# Fitting a minibinder to a HicB family antitoxin

This site asked a binder to cover exposed hydrophobic side chains while accommodating the acids and amides scattered among them, across both helical and strand surfaces. The target was a type II toxin-antitoxin system HicB family antitoxin from a Flavobacteriales bacterium, possibly a single domain of it, and the binder had 92 residues. All structures and effects on binding were computational predictions, not measurements.

Target sequence: MKLTALIEKSEDGWFVGQLEEFPEVLSQGKTLSEVKSNLLDALSVLVDANRESVAFNNKGKTVIREQLEVV

Starting binder: SNREIEQLELIFAVLMKLLKKLENKPHGEKLARKVIPDFFDRFKREFPDMDKDEIIERFEKYFNREKKKGAPYFDEDSEKDLELFKEVVKEQ

Modelled complex:
Amino acid sequence: MKLTALIEKSEDGWFVGQLEEFPEVLSQGKTLSEVKSNLLDALSVLVDANRESVAFNNKGKTVIREQLEVV
Amino acid sequence: SNREIEQLELIFAVLMKLLKKLENKPHGEKLARKVIPDFFDRFKREFPDMDKDEIIERFEKYFNREKKKGAPYFDEDSEKDLELFKEVVKEQ
């Protein structure tokens, strides 16, 4: 499974981007490569923080942990 | 409840981390104004009994507590993120 970045070049020459799959993941950069990297960094922050929130919500519960690979 | 408040504060922490990444760049405020409504929709979904005023009050209290402790992402530069959050949420 691949993620899709929607990127626009602003009048000031900066690239502004958003992920389709995670609309709260937004970033900017001076180059196309930089905005893509910054989007992935912001996604990592969101994923790690959501992982912490889910762990808190399941504190004290007996759970089965299984990893899934998205293809 | 105390558990509900702790859950809310975890989400506040996520938002602050994302807003912090937007600081000090030309489109930062514009992008922050797009992120905050998405989180407000999440607050309404997960905490349906909390209104805008309560969410704002709890965010500000949480922000000031974390800033006093010297926590990452809650510094003097982040005061503008707090004020932007309050402004945008009031508009919702």

At the outset, the binder's first helix lay along a helical target surface from Asp41 to Asn57. The following loop and second helix met the target's strands around Trp14, Val16 and Leu26 to Gln28. Each variant was built on the running best, and all edits refer to the binder.

## 1. p.Arg42His

Arg42, in the binder's second helix, only grazed target Asn50 and Ser53. Against the running best, still the starting design, p.Arg42His likely lost on binding. Histidine made no stable contact, and binder Gln7 lost its hydrogen bond to target Asn57 and its packing on Phe56. The shorter side chain may have lacked the reach for this polar patch.

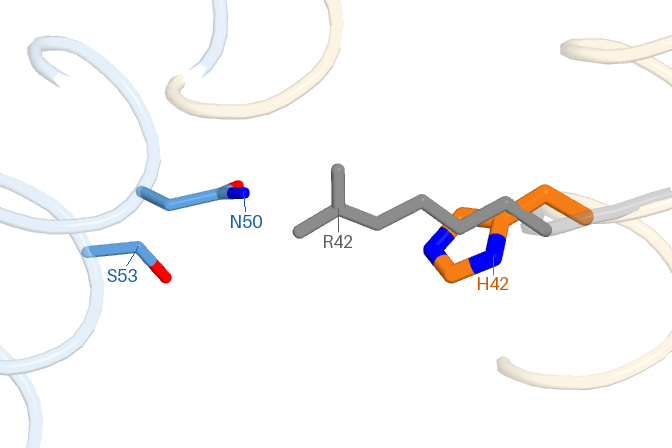
The p.Arg42His edit near target Asn50 and Ser53, with the old side chain gray, the new one orange and target residues blue. These views use one predicted model apiece and draw its polar contacts as dashes; only those that persist from model to model count as bonds in the text.

## 2. p.Val14Ile

Val14, in the binder's first helix, rested on target Ala49. The p.Val14Ile variant's engagement with the target likely remained steady. Isoleucine also reached target Asn50, and binder Lys34 met target Leu26, but the added contact brought no evident benefit. Valine stayed.

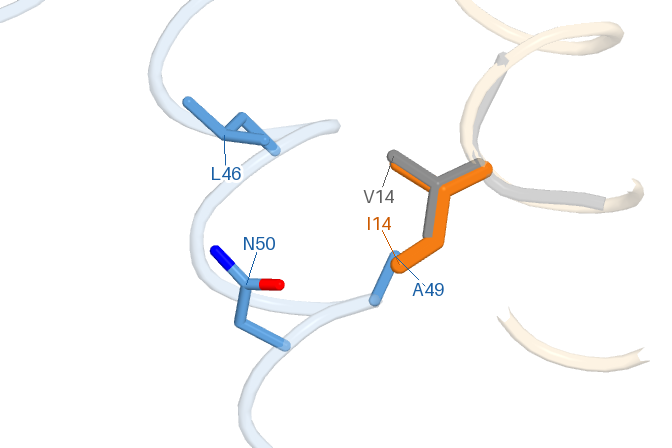
The p.Val14Ile edit beside target Leu46, Ala49 and Asn50.

## 3. p.Gln7Tyr

Gln7, in the binder's first helix, packed against target Phe56 and Asn57 and hydrogen-bonded to the latter. Our calculations indicated that p.Gln7Tyr disfavored complex formation. Tyrosine touched both residues and target Ser53, but without the hydrogen bond. A bulky, rigid ring perhaps fitted poorly here.

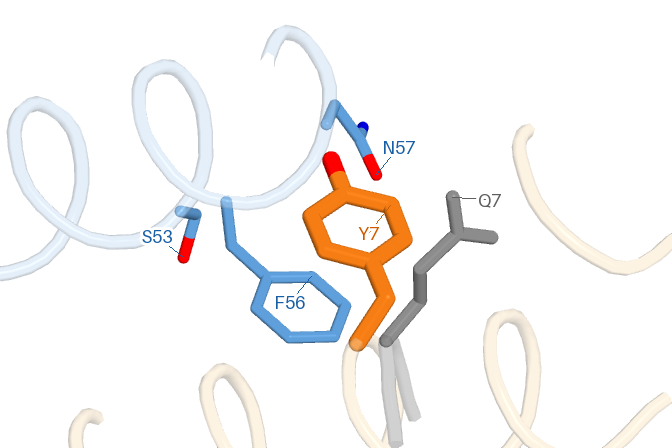
The p.Gln7Tyr edit beside target Ser53, Phe56 and Asn57.

## 4. p.Lys25Phe

Lys25, in the binder's loop, lay against target Trp14 and Gln28. The bottom line on p.Lys25Phe was poorer predicted binding. The complex could not be modelled with confidence, so the cause remained unclear.

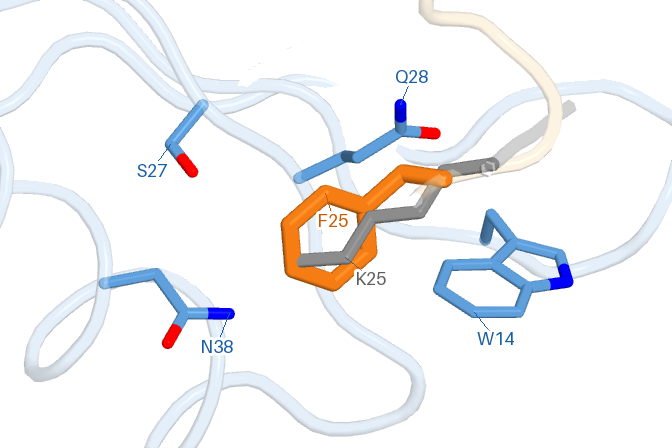
The p.Lys25Phe edit near target Trp14, Ser27, Gln28 and Asn38.

## 5. p.Asp38Tyr

Asp38, in the binder's second helix, scarcely met target Pro23 and Glu24. Against the running best, p.Asp38Tyr likely won on binding by a wide margin, and it was carried forward. Tyrosine packed on both residues and hydrogen-bonded to target Gln18, while binder Lys34 reached target Leu26. Aromatic rings pack well against proline, and removing a negative charge near Glu24 probably helped too.

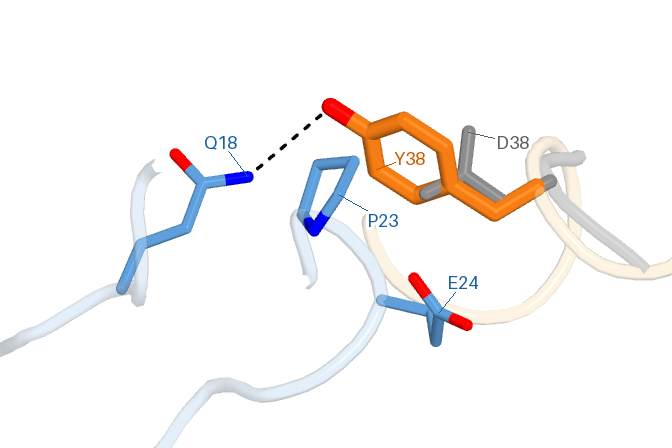
The p.Asp38Tyr edit beside target Gln18, Pro23 and Glu24.

## 6. p.Leu10Val

Leu10, in the binder's first helix, now packed against target Glu52 and Phe56. The p.Leu10Val variant's engagement with the target likely faded. Valine touched only target Ser53 and, being one carbon smaller, seemed unable to cover the phenylalanine ring.

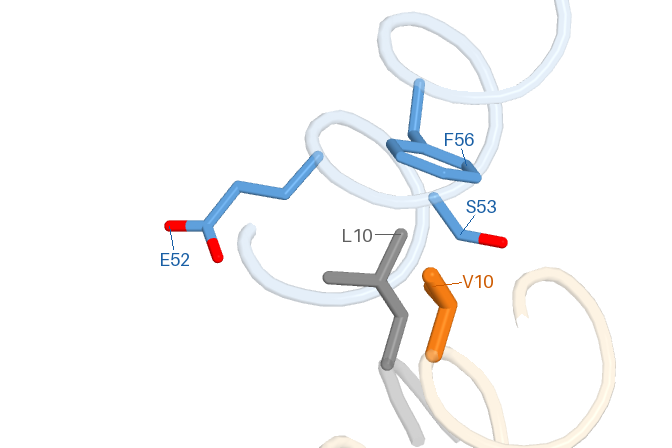
The p.Leu10Val edit beside target Glu52, Ser53 and Phe56.

## 7. p.Leu31Pro

Leu31, in the binder's second helix, sat on target Val16, Leu26, Ser27 and Gln28. Our calculations indicated that p.Leu31Pro strongly disfavored complex formation. Proline kept only Val16, and binder His27 lost its hold on target Val16 and Gln28. Proline lacks both leucine's reach and a backbone NH, so it probably stripped the hydrophobic patch and distorted the helix.

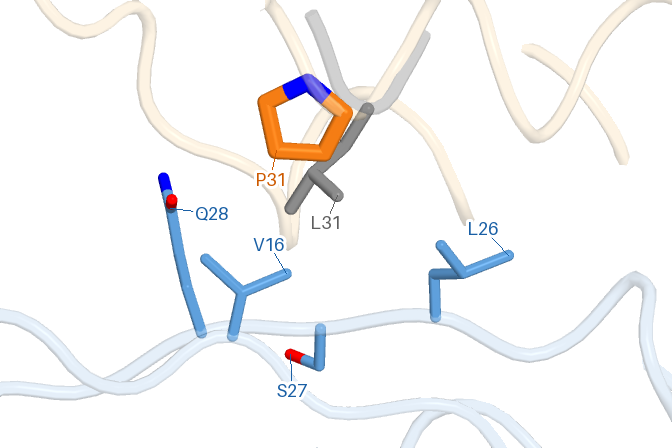
The p.Leu31Pro edit beside target Val16, Leu26, Ser27 and Gln28.

## 8. p.Leu10Ile/p.Pro26Val

Binder Leu10 contacted target Glu52 and Phe56, while Pro26, in the binder's loop, leaned on target Trp14. The bottom line on p.Leu10Ile/p.Pro26Val was much poorer predicted binding. Val26 kept Trp14, but Ile10 shifted to target Ser53 and Asn57. Binder Arg3 and Gln7 also left target Phe56, although binder Lys17 gained a salt bridge to target Glu52. Losing proline's rigidity might have shifted the pose, but the two effects could not be separated.

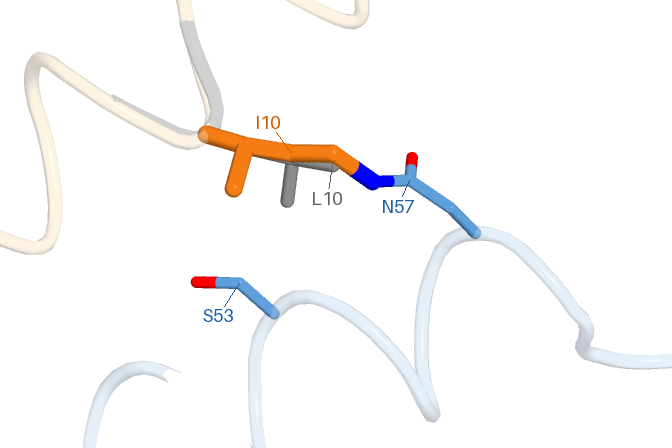
The p.Leu10Ile edit near target Ser53 and Asn57, with the old binder laid onto the new pose.

## 9. p.Lys30Glu/p.Arg42Trp

In the binder's second helix, Lys30 brushed target Ser10, and Arg42 now hydrogen-bonded to target Asn50. Against the running best, p.Lys30Glu/p.Arg42Trp likely lost on binding. Glu30 found no lasting partner, and Trp42 packed on target Leu46 and Asn50 without the hydrogen bond. Binder Lys21 and Phe39 lost target Asp41 and Glu24, respectively. Both edits removed positive charge facing an acid-rich target, and either could have been responsible.

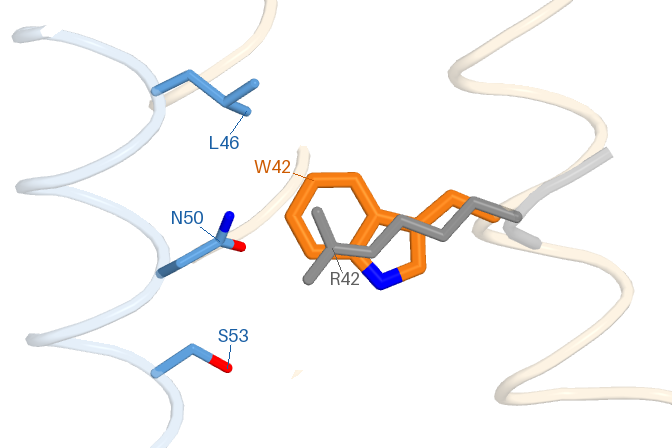
The p.Arg42Trp edit beside target Leu46, Asn50 and Ser53.

## 10. p.Val14Ala

Binder Val14 still rested on target Ala49. The p.Val14Ala variant's engagement with the target likely intensified, and it became the running best. Alanine only skimmed target Val45 and Ala49, while binder Gln7 gained packing and a backbone hydrogen bond at target Ser53. The small side chain may have let the helix settle differently, though isoleucine's earlier tie argued against simple crowding. Binder Tyr38 lost its hydrogen bond to target Gln18, suggesting that this bond was dispensable.

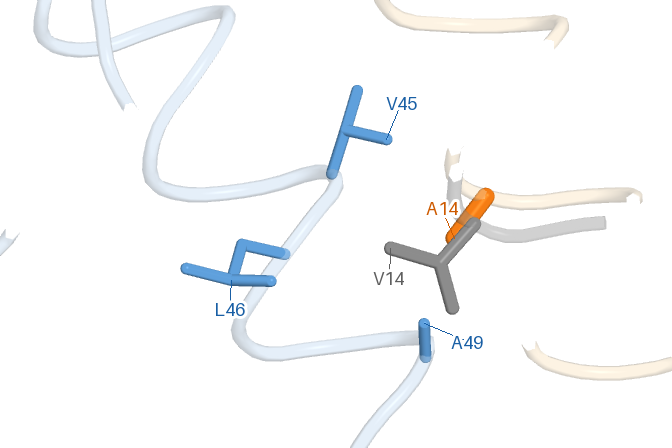
The p.Val14Ala edit near target Val45, Leu46 and Ala49.

## 11. p.Glu6Met

Glu6, in the binder's first helix, lay against target Phe56. Our calculations indicated that p.Glu6Met was neutral toward complex formation. Methionine made the same contact, so the side chain's carbons probably mattered more than its charge. Glutamate stayed.

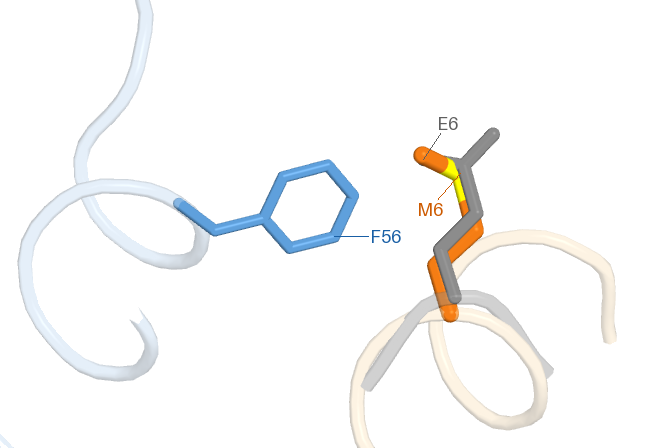
The p.Glu6Met edit beside target Phe56.

## 12. p.Leu10Met

Binder Leu10 still packed on target Glu52 and Phe56. The bottom line on p.Leu10Met was essentially unchanged predicted binding, and leucine stayed. Methionine traded Glu52 for target Ser53 but kept Phe56, while binder Lys21 lost target Ala42. Unlike valine, methionine appeared long enough to cover the ring.

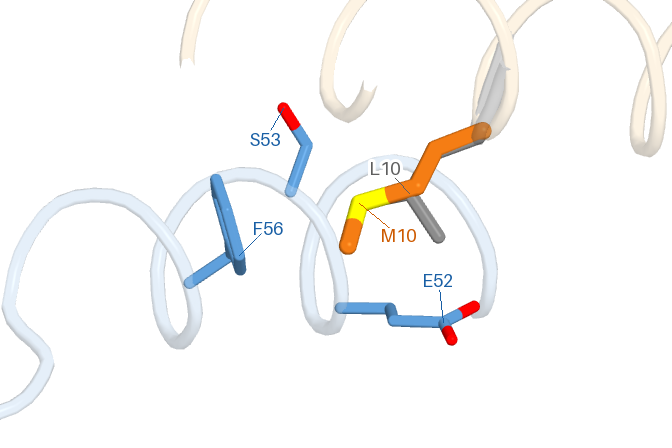
The p.Leu10Met edit beside target Glu52, Ser53 and Phe56.

## 13. p.His27Leu

His27, in the binder's loop, packed on target Asp12, Val16 and Gln28, hydrogen-bonding to Asp12 and, through backbone, to Gln28. Against the running best, p.His27Leu likely lost on binding. Only the backbone bond survived, and binder Leu31 slipped off target Leu26. Leucine cannot offer a side-chain hydrogen bond to aspartate, which plausibly loosened the loop.

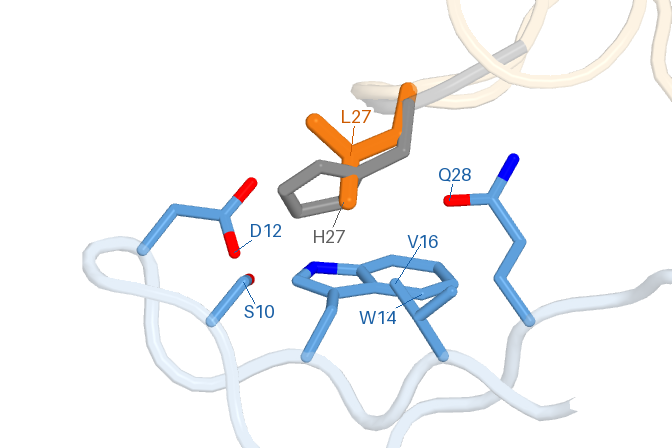
The p.His27Leu edit near target Ser10, Asp12, Trp14, Val16 and Gln28.

## 14. p.Pro26Lys/p.Arg42Val

Binder Pro26 leaned on target Trp14, and binder Arg42 hydrogen-bonded to target Asn50. The p.Pro26Lys/p.Arg42Val variant's engagement with the target likely faded sharply. Lys26 touched target Asp12 and Trp14, but Val42 held nothing consistently. Binder Gln7 and Phe39 lost packing on target Ser53 and Glu24, respectively, although binder Tyr38 regained target Gln18. A floppier loop, the missing arginine, or both could explain the result.

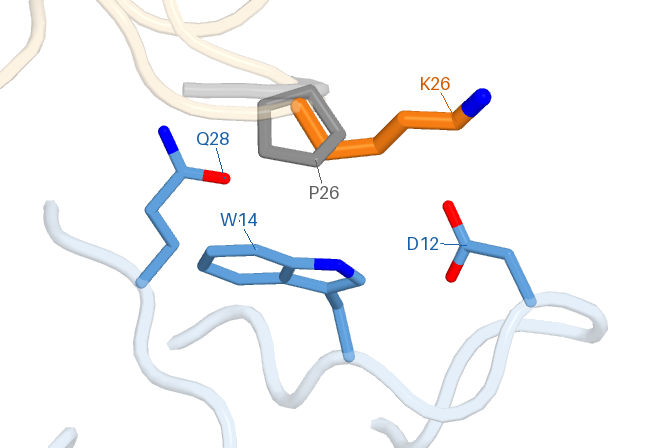
The p.Pro26Lys edit beside target Asp12, Trp14 and Gln28.

## 15. p.Gln7Ser/p.Leu10Ile

Binder Gln7 hydrogen-bonded to target Ser53 and Asn57 and packed on Ser53 and Phe56, while binder Leu10 touched target Glu52 and Phe56. Our calculations indicated that p.Gln7Ser/p.Leu10Ile favored complex formation, and both edits were carried forward. Ser7 kept only Phe56, Ile10 covered Glu52, Ser53 and Phe56, and binder Lys21 lost target Ala42 and Val45. Serine may have left room for the branched isoleucine, which had missed Phe56 in variant 8, but neither edit was tested alone.

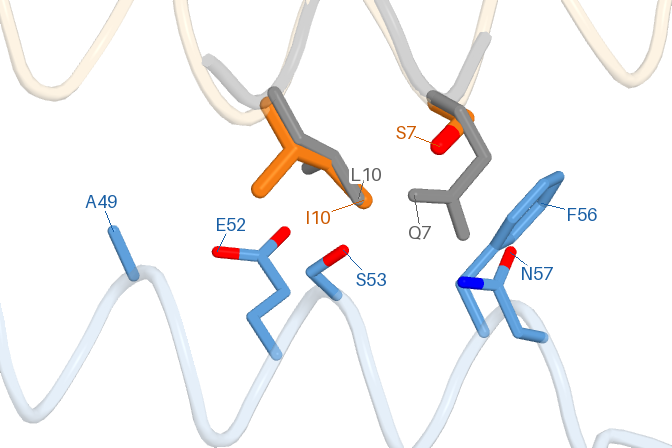
The p.Gln7Ser/p.Leu10Ile edits near target Ala49, Glu52, Ser53, Phe56 and Asn57.

## 16. p.Phe39Leu/p.Arg42Tyr

In the binder's second helix, Phe39 packed on target Glu24, and Arg42 hydrogen-bonded to target Asn50. The bottom line on p.Phe39Leu/p.Arg42Tyr was poorer predicted binding. Leu39 had no dependable contact, and Tyr42 only grazed target Ser53. Binder Arg3 and Ser7 also lost contacts with target Phe56. Both edits gave up an interaction, so either may have contributed.

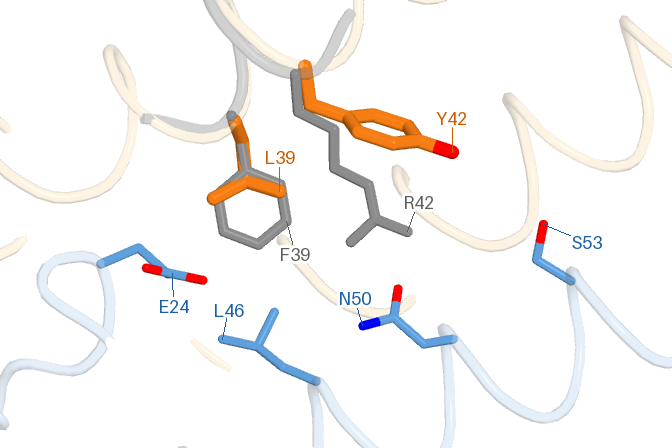
The p.Phe39Leu/p.Arg42Tyr edits near target Glu24, Leu46, Asn50 and Ser53.

## 17. p.Lys17Ile

Lys17, in the binder's first helix, lay against target Val45. Against the running best, p.Lys17Ile likely tied on binding, and lysine stayed. Isoleucine kept Val45, while binder Arg3 and Ser7 shifted from target Phe56 toward Asn57 and Ser53, respectively. Lysine's hydrocarbon stem probably already supplied enough packing.

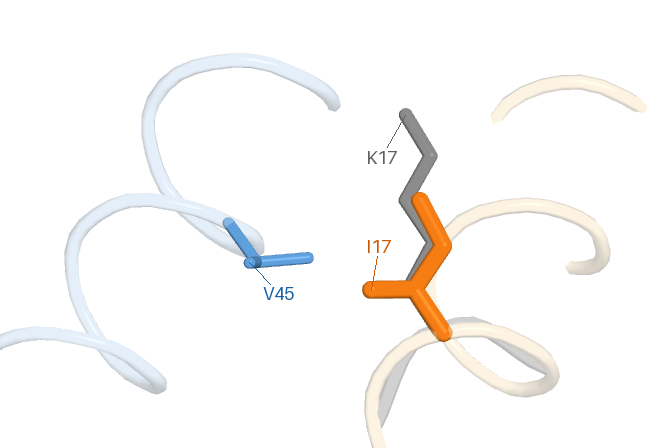
The p.Lys17Ile edit beside target Val45.

## What this target wants from a binder

The overall best was variant 15, carrying p.Gln7Ser/p.Leu10Ile/p.Val14Ala/p.Asp38Tyr. It was predicted to bind far better than the starting design, with a confidently modelled interface.

Final binder: SNREIESLEIIFAALMKLLKKLENKPHGEKLARKVIPYFFDRFKREFPDMDKDEIIERFEKYFNREKKKGAPYFDEDSEKDLELFKEVVKEQ

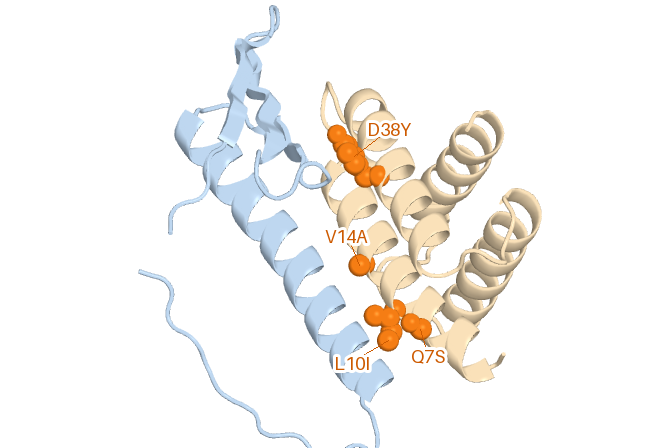
The final complex, with the target pale blue, the binder pale orange and side chains that differ from the start as orange spheres.

Around the target's strands and loops, the predictions favored binder Leu31 on the Val16 and Leu26 patch, His27 as a polar partner for target Asp12, and tyrosine rather than aspartate at binder position 38, against target Pro23 and Glu24. They also supported keeping binder Lys25 and Pro26 beside target Trp14, though the proline was only replaced in pairs of edits.

On the helical surface, they favored covering target Phe56 with a hydrophobic residue larger than valine at binder position 10, best as isoleucine together with Ser7. Alanine was preferred at binder position 14, while positions 6 and 17 tolerated charged or hydrophobic side chains. Binder Arg42, facing target Asn50, seemed worth keeping: every variant without it fared worse, though only histidine was tried alone.

The predictions argued against proline at binder position 31, tyrosine at 7, phenylalanine at 25, and trading His27 for a purely hydrophobic side chain.